# A minibinder against a bacterial thioesterase domain-containing protein

The binder covers a mixed surface on its target, a bacterial thioesterase domain-containing protein. This surface takes in a leucine-rich stretch near the N-terminus, a hydrophobic patch around a tryptophan, a central loop and an arginine-bearing segment near the C-terminus.

Target sequence: MSHPALAPLLPPDNGFRSLLGFRVLSWGDGRASIELEIGPQHLNAAGVLHGGVYAALLDAACGLCGTWRPLGETPRACVTLSLTTSFTRQISAGRICAVATRRSQGRRIYHASAEVLDEQQRLLAFGEACLRYRGAPE

The minibinder has 71 residues, with two helices joined by a loop.

Starting sequence: SEDDLTLEEVLLIANFASWLAVFDKNRNVFADESLSDDEIDEKIAKDGKEIEEDIVRQALEIYEEQERRNQ

All structures and binding outcomes described here are predicted by computation, and none has been measured. Each round mutates the running best, which is initially the starting design. Residues belong to the binder unless they are identified as the target's.

## The helices and loops of the binding face

What does R27->G, in the first helix, do to the design?

Computed binding goes down sharply. R27 only grazes target N14, yet the glycine variant cannot be placed on the target with confidence. So light a contact hardly explains the loss, though glycine's flexibility may destabilize the helix.

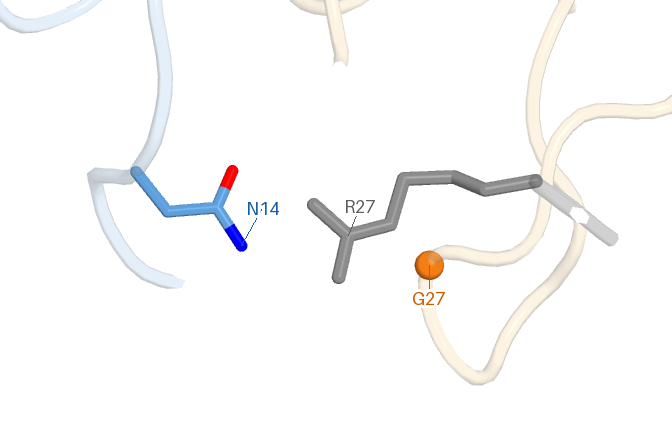
R27->G beside target N14, with the old side chain in gray, the new one in orange and the target in blue. Dashes in these pictures mark polar contacts in a single prediction; the description keeps to bonds found in a majority of the models.

How does N15->W/D41->N, with a mutation in each helix, fare?

The calculation strongly disfavors it. In the running best, N15 lies against target W27 and L71 and hydrogen-bonds to the backbone of target R69. D41 rests on target G135 and A136, bonding to the latter's backbone. The variant has no dependable binding mode. Tryptophan may be too bulky for the asparagine's site, but this round cannot separate the two mutations.

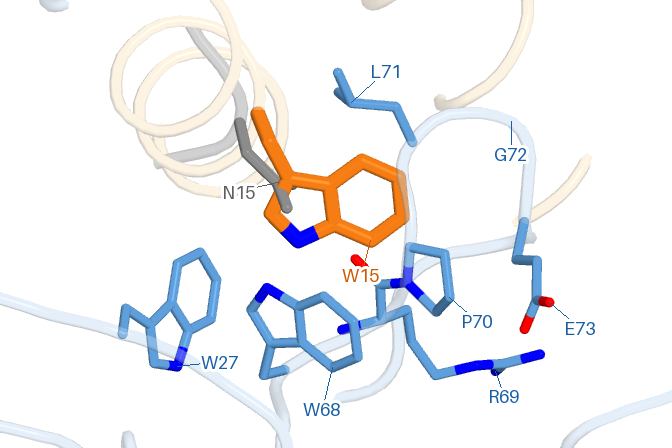
N15->W with target W27 and the loop from W68 to E73.

What follows from D3->S/R27->M, in the N-terminal loop and first helix?

Computed binding drops steeply, and the model settles on no convincing complex. D3 bonds to target H3 through its own backbone, which serine could also do in principle. Methionine suits a helix but lacks the charge of R27. A second loss involving R27 suggests that the arginine matters, although D3->S may contribute.

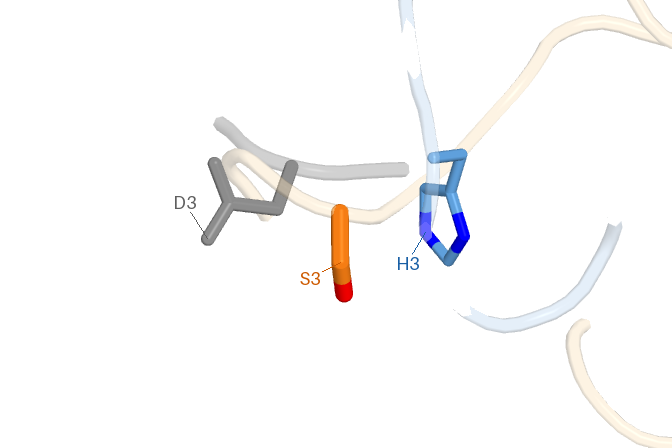
D3->S next to target H3.

How does the calculation treat D41->V, in the second helix?

It is heavily disfavored, leaving the binder's placement uncertain. Valine's side chain cannot replace the hydrogen bond from D41 to the backbone of target A136, and its branched shape is less suited to a helix. This stretch of target backbone probably prefers a polar partner.

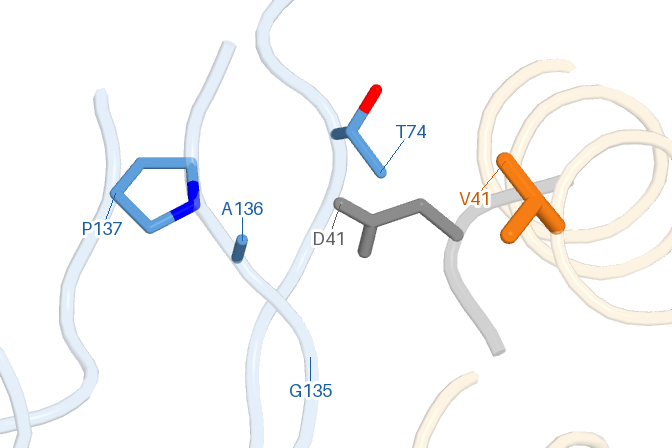
D41->V among target T74, G135, A136 and P137.

Where does D32->Q/D37->Y, in the connecting loop and second helix, take computed binding?

It goes far down. D32 merely brushes target R134, whereas D37 forms a salt bridge with target R108 and sits against target G135. No reliable complex emerges for the variant. Removing two acids near target arginines could spoil the charge match, and tyrosine's bulk may add to the cost.

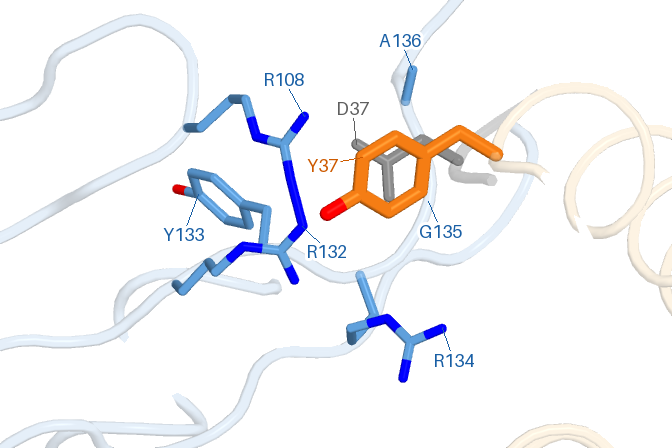
D37->Y with target R108 and the segment from R132 to A136.

What happens when L12->D/E52->D places an aspartate in each helix?

The pair is strongly disfavored, and its bound position is unresolved. L12 normally covers target S26 and W27, while E52 leans on target L71 and bonds to the backbone of target G72. Aspartate has a short reach and is a poor helix former, which could matter at either site.

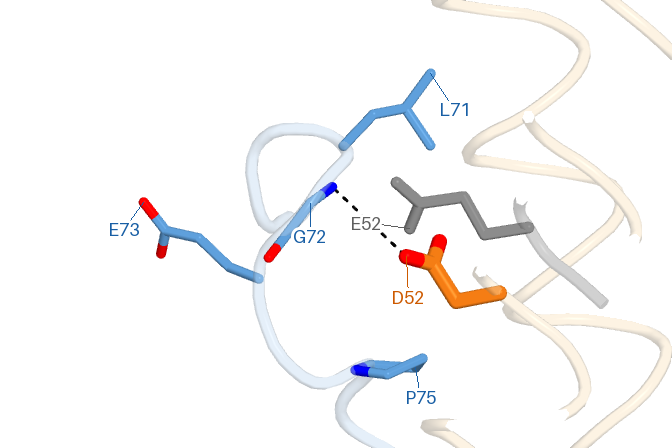
E52->D near target L71, G72, E73 and P75.

What is the effect of A17->Y, in the middle of the first helix?

Computed binding goes down, so the starting design remains the running best. The methyl group of A17 nestles against target L9, and with tyrosine the model cannot seat the binder confidently. The likely reason is too little room for a ring.

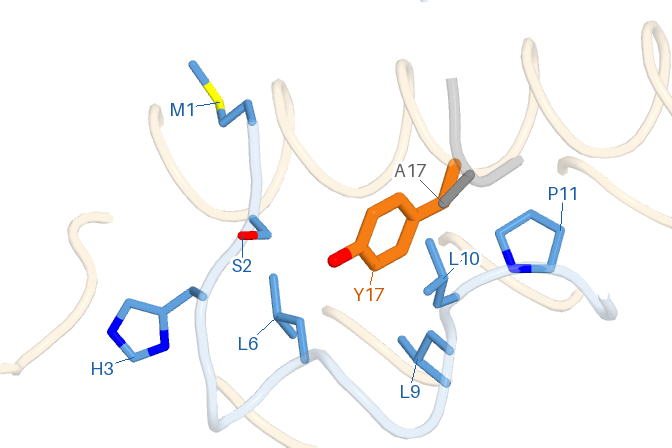
A17->Y with target residues including L6, L9, L10 and P11.

## Beside the target's central strand and C-terminal tail

How does F23->I/A31->M, in the later turns of the first helix, compare?

It is favored by the calculation and becomes the running best. I23 keeps the contact that F23 makes with target A77. M31 just reaches target R134, where alanine has no consistent partner, and D41 slips off target G135. A better hydrophobic fit is plausible, but these small shifts do not show which mutation helps.

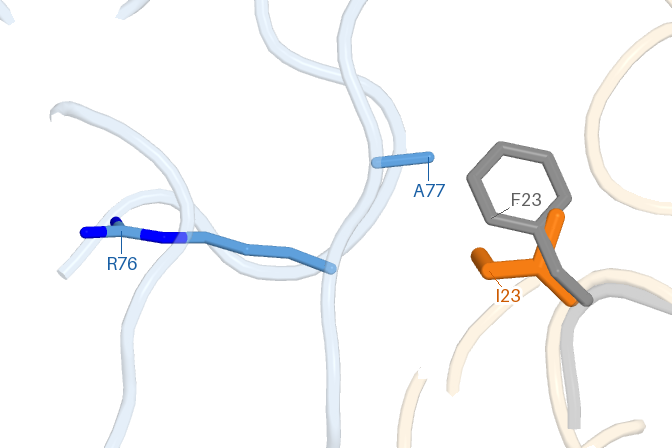
F23->I beside target R76 and A77.

What does D41->N do as a single mutation in the second helix?

Computed binding goes up, and N41 joins I23 and M31 in the running best. Asparagine preserves the hydrogen bond to the backbone of target A136 and now rests against target T74 and G135. A neutral amide may sit more comfortably here than a charge while offering the polarity that valine lacks. This points to N15->W as the likelier problem in the second round, although the background differs.

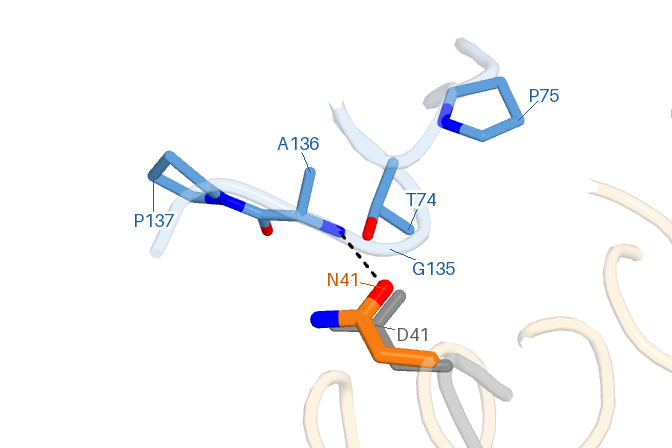
D41->N with target T74, P75, G135, A136 and P137.

## Around the target's tryptophan and central loop

What comes of W19->N/M31->I, both in the first helix?

The calculation disfavors the pair by a wide margin and finds no trustworthy arrangement. W19 fits against target W27, L64 and T67 and bonds to the backbone of target R76, while M31 only skims target V79 and R134. Losing the large indole ring is the more probable cause, though this round does not isolate it.

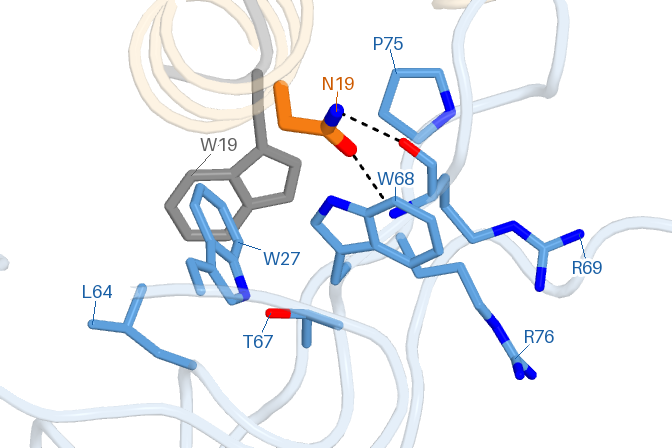
W19->N amid target residues including W27, L64, T67 and R76.

How does the design respond to E9->R/E52->K, a charge reversal in each helix?

Computed binding falls a long way, with no well-defined complex. E9 has no lasting target contact, whereas E52 engages target L71 and G72. Lysine may suit that loop poorly, or the added positive charge may be unwelcome on a surface that carries several arginines.

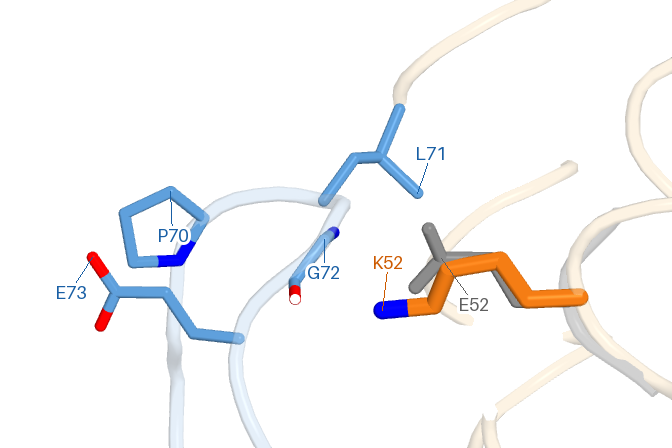
E52->K by target P70, L71, G72 and E73.

And what of E33->Q/E52->H, in the connecting loop and second helix?

Computed binding is essentially unchanged, and neither mutation is kept. Q33 turns a salt bridge with target R132 into a hydrogen bond. H52 touches target G72 but gives up the bond to its backbone and the contact with target L71. Neither glutamate appears indispensable, although opposing effects could be cancelling.

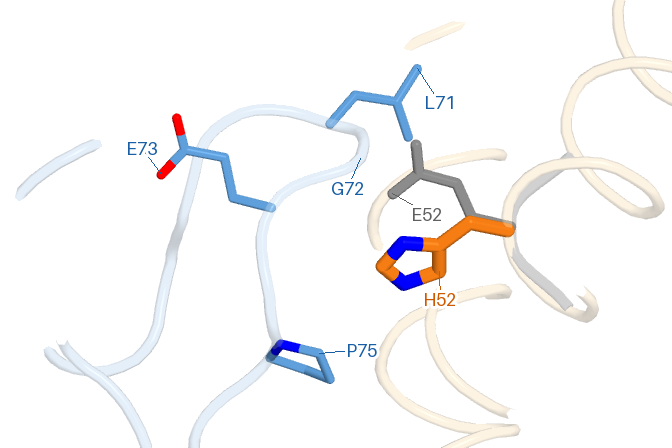
E52->H alongside target L71, G72, E73 and P75.

Which way does L12->E/Q58->R, with a mutation in each helix, move computed binding?

It goes up, and both mutations are carried forward. R58 retains the glutamine's contact with target L9 and adds a hydrogen bond to the backbone of target P8. E12 leaves target S26 and W27 and only grazes target M1. Nearby, I13 and F16 gain target M1 and W19 gains target P75, while N15 loses target W27 and F16 loses target L64. The benefit could come from the arginine's new bond, this wider resettling or both.

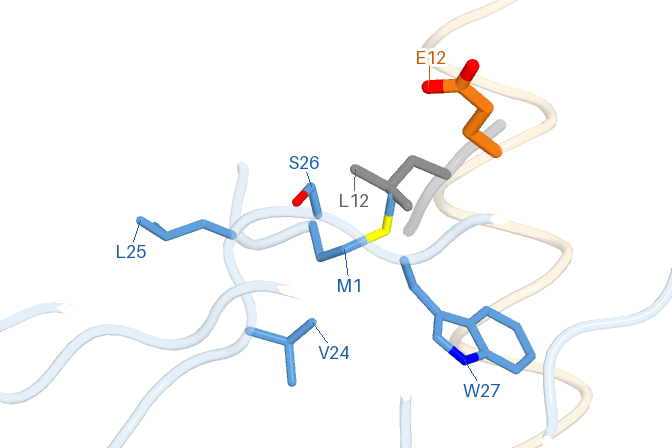
L12->E with target M1, V24, L25, S26 and W27.

What results when W19->Y exchanges one aromatic residue for another in the first helix?

The mutation is disfavored. Tyrosine still meets target W27 and T67 and hydrogen-bonds to the threonine, but it loses target L64, target P75 and the bond to the backbone of target R76. I44 picks up target T74, while F30 parts from target R76. The smaller ring seems unable to span the site as the indole does.

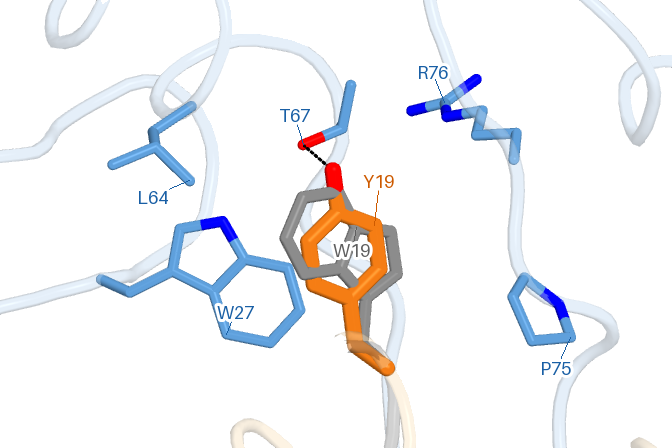
W19->Y among target W27, L64, T67, P75 and R76.

## The connecting loop and the helix faces

How does D32->L/R58->T, in the connecting loop and second helix, turn out?

Computed binding goes down markedly, and the binder has no assured position. Threonine is probably too short to reproduce the bond from R58 to the backbone of target P8. D32 bonds to target R134 through its own backbone, so leucine could interfere indirectly by reshaping the loop. Either mutation might be responsible.

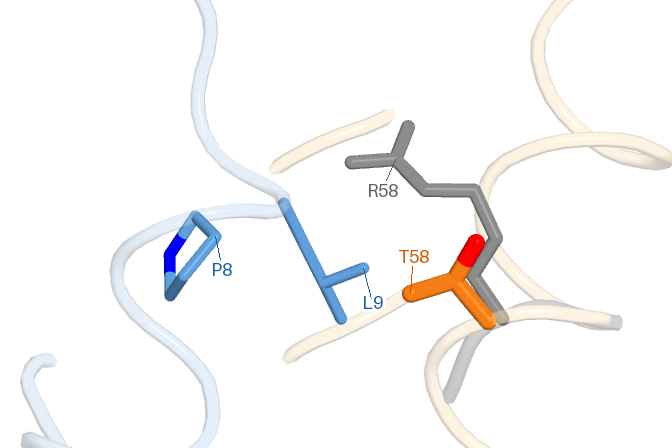
R58->T next to target P8 and L9.

What does the calculation make of E33->Y/L35->E, both in the connecting loop?

It strongly disfavors them. Y33 exchanges the salt bridge with target R132 for glancing contacts with target V79 and R134, and E35 loses the bond that the L35 backbone makes to target R134. Elsewhere, D37 loses its bond to the backbone of target G135, F30 leaves target R76 and N41 leaves target T74. The pair appears to unsettle the loop and its flanks together.

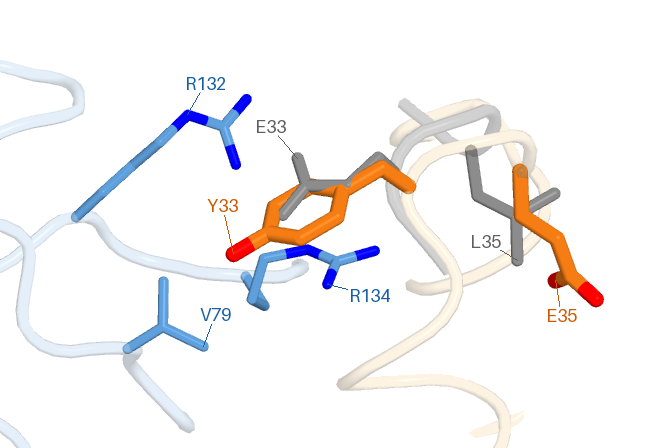
E33->Y/L35->E with target V79, R132 and R134.

What does W19->N do by itself in the first helix?

Computed binding goes down steeply. N19 retains target W27 but no longer reaches target L64, T67, P75 or the backbone of R76, and I44 shifts from target P75 to T74. Asparagine costs more than tyrosine, which suggests that broad nonpolar coverage matters here. This mutation could also account for the earlier loss with W19->N/M31->I.

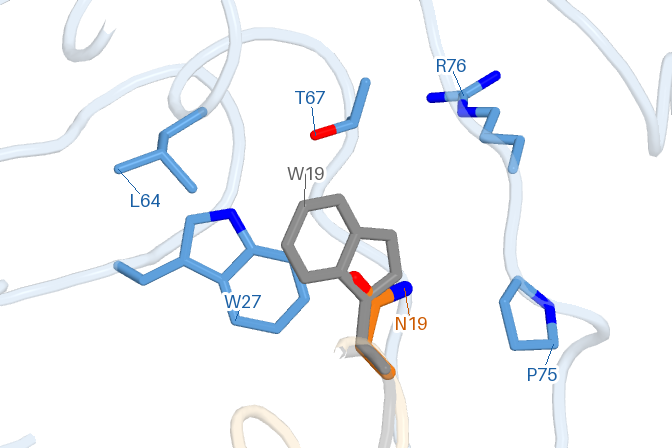
W19->N with target W27, L64, T67, P75 and R76.

## The whole interface

The best design overall carries L12->E/F23->I/A31->M/D41->N/Q58->R, and the calculation strongly favors it over the start. Its interface is predicted with confidence.

Final sequence: SEDDLTLEEVLEIANFASWLAVIDKNRNVFMDESLSDDEINEKIAKDGKEIEEDIVRRALEIYEEQERRNQ

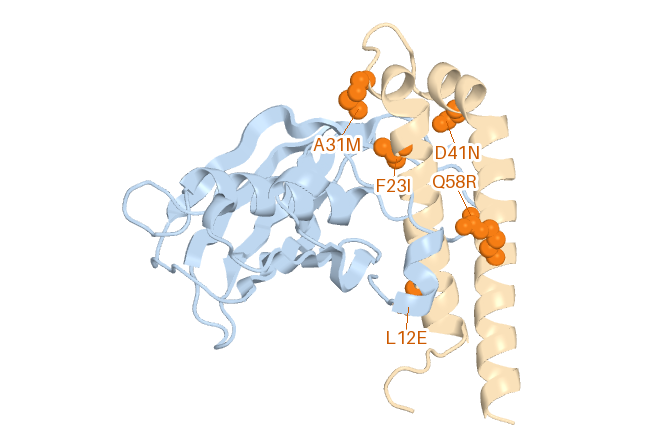
The final complex, with the target in pale blue, the binder in pale orange and the side chains that differ from the start as orange spheres.

The predictions favor a hydrophobic first helix built around tryptophan at position 19, which spans target W27, L64, T67 and P75 while bonding to the backbone of target R76. They also prefer a small residue at position 17, facing target L9 and L10. I23 and M31, favored as a pair, cover target A77 and V79. L5, I13, F16, F30 and I62 supply further nonpolar contact in the model, although no round tests them.

Around this core, the favored design offers polar side chains to the target's backbone: N15 to target R69, N41 to target A136, E52 to target G72 and R58 to target P8. The evidence is clearest at position 41, where asparagine is preferred to aspartate and valine is strongly disfavored. R58 is supported only together with E12, and position 52 accepts histidine alongside Q33. The connecting loop holds target R134 through the backbones of D32 and L35, and meets target R132 with an acid or amide at position 33.

The predictions argue against shrinking W19, putting a bulky ring at position 17 or placing glycine at position 27. With less certainty, because the mutations come in pairs, they also discourage bulk at position 15, reversing the charges of E9 and E52, and replacing the acids in and beside the connecting loop with large hydrophobic or aromatic side chains.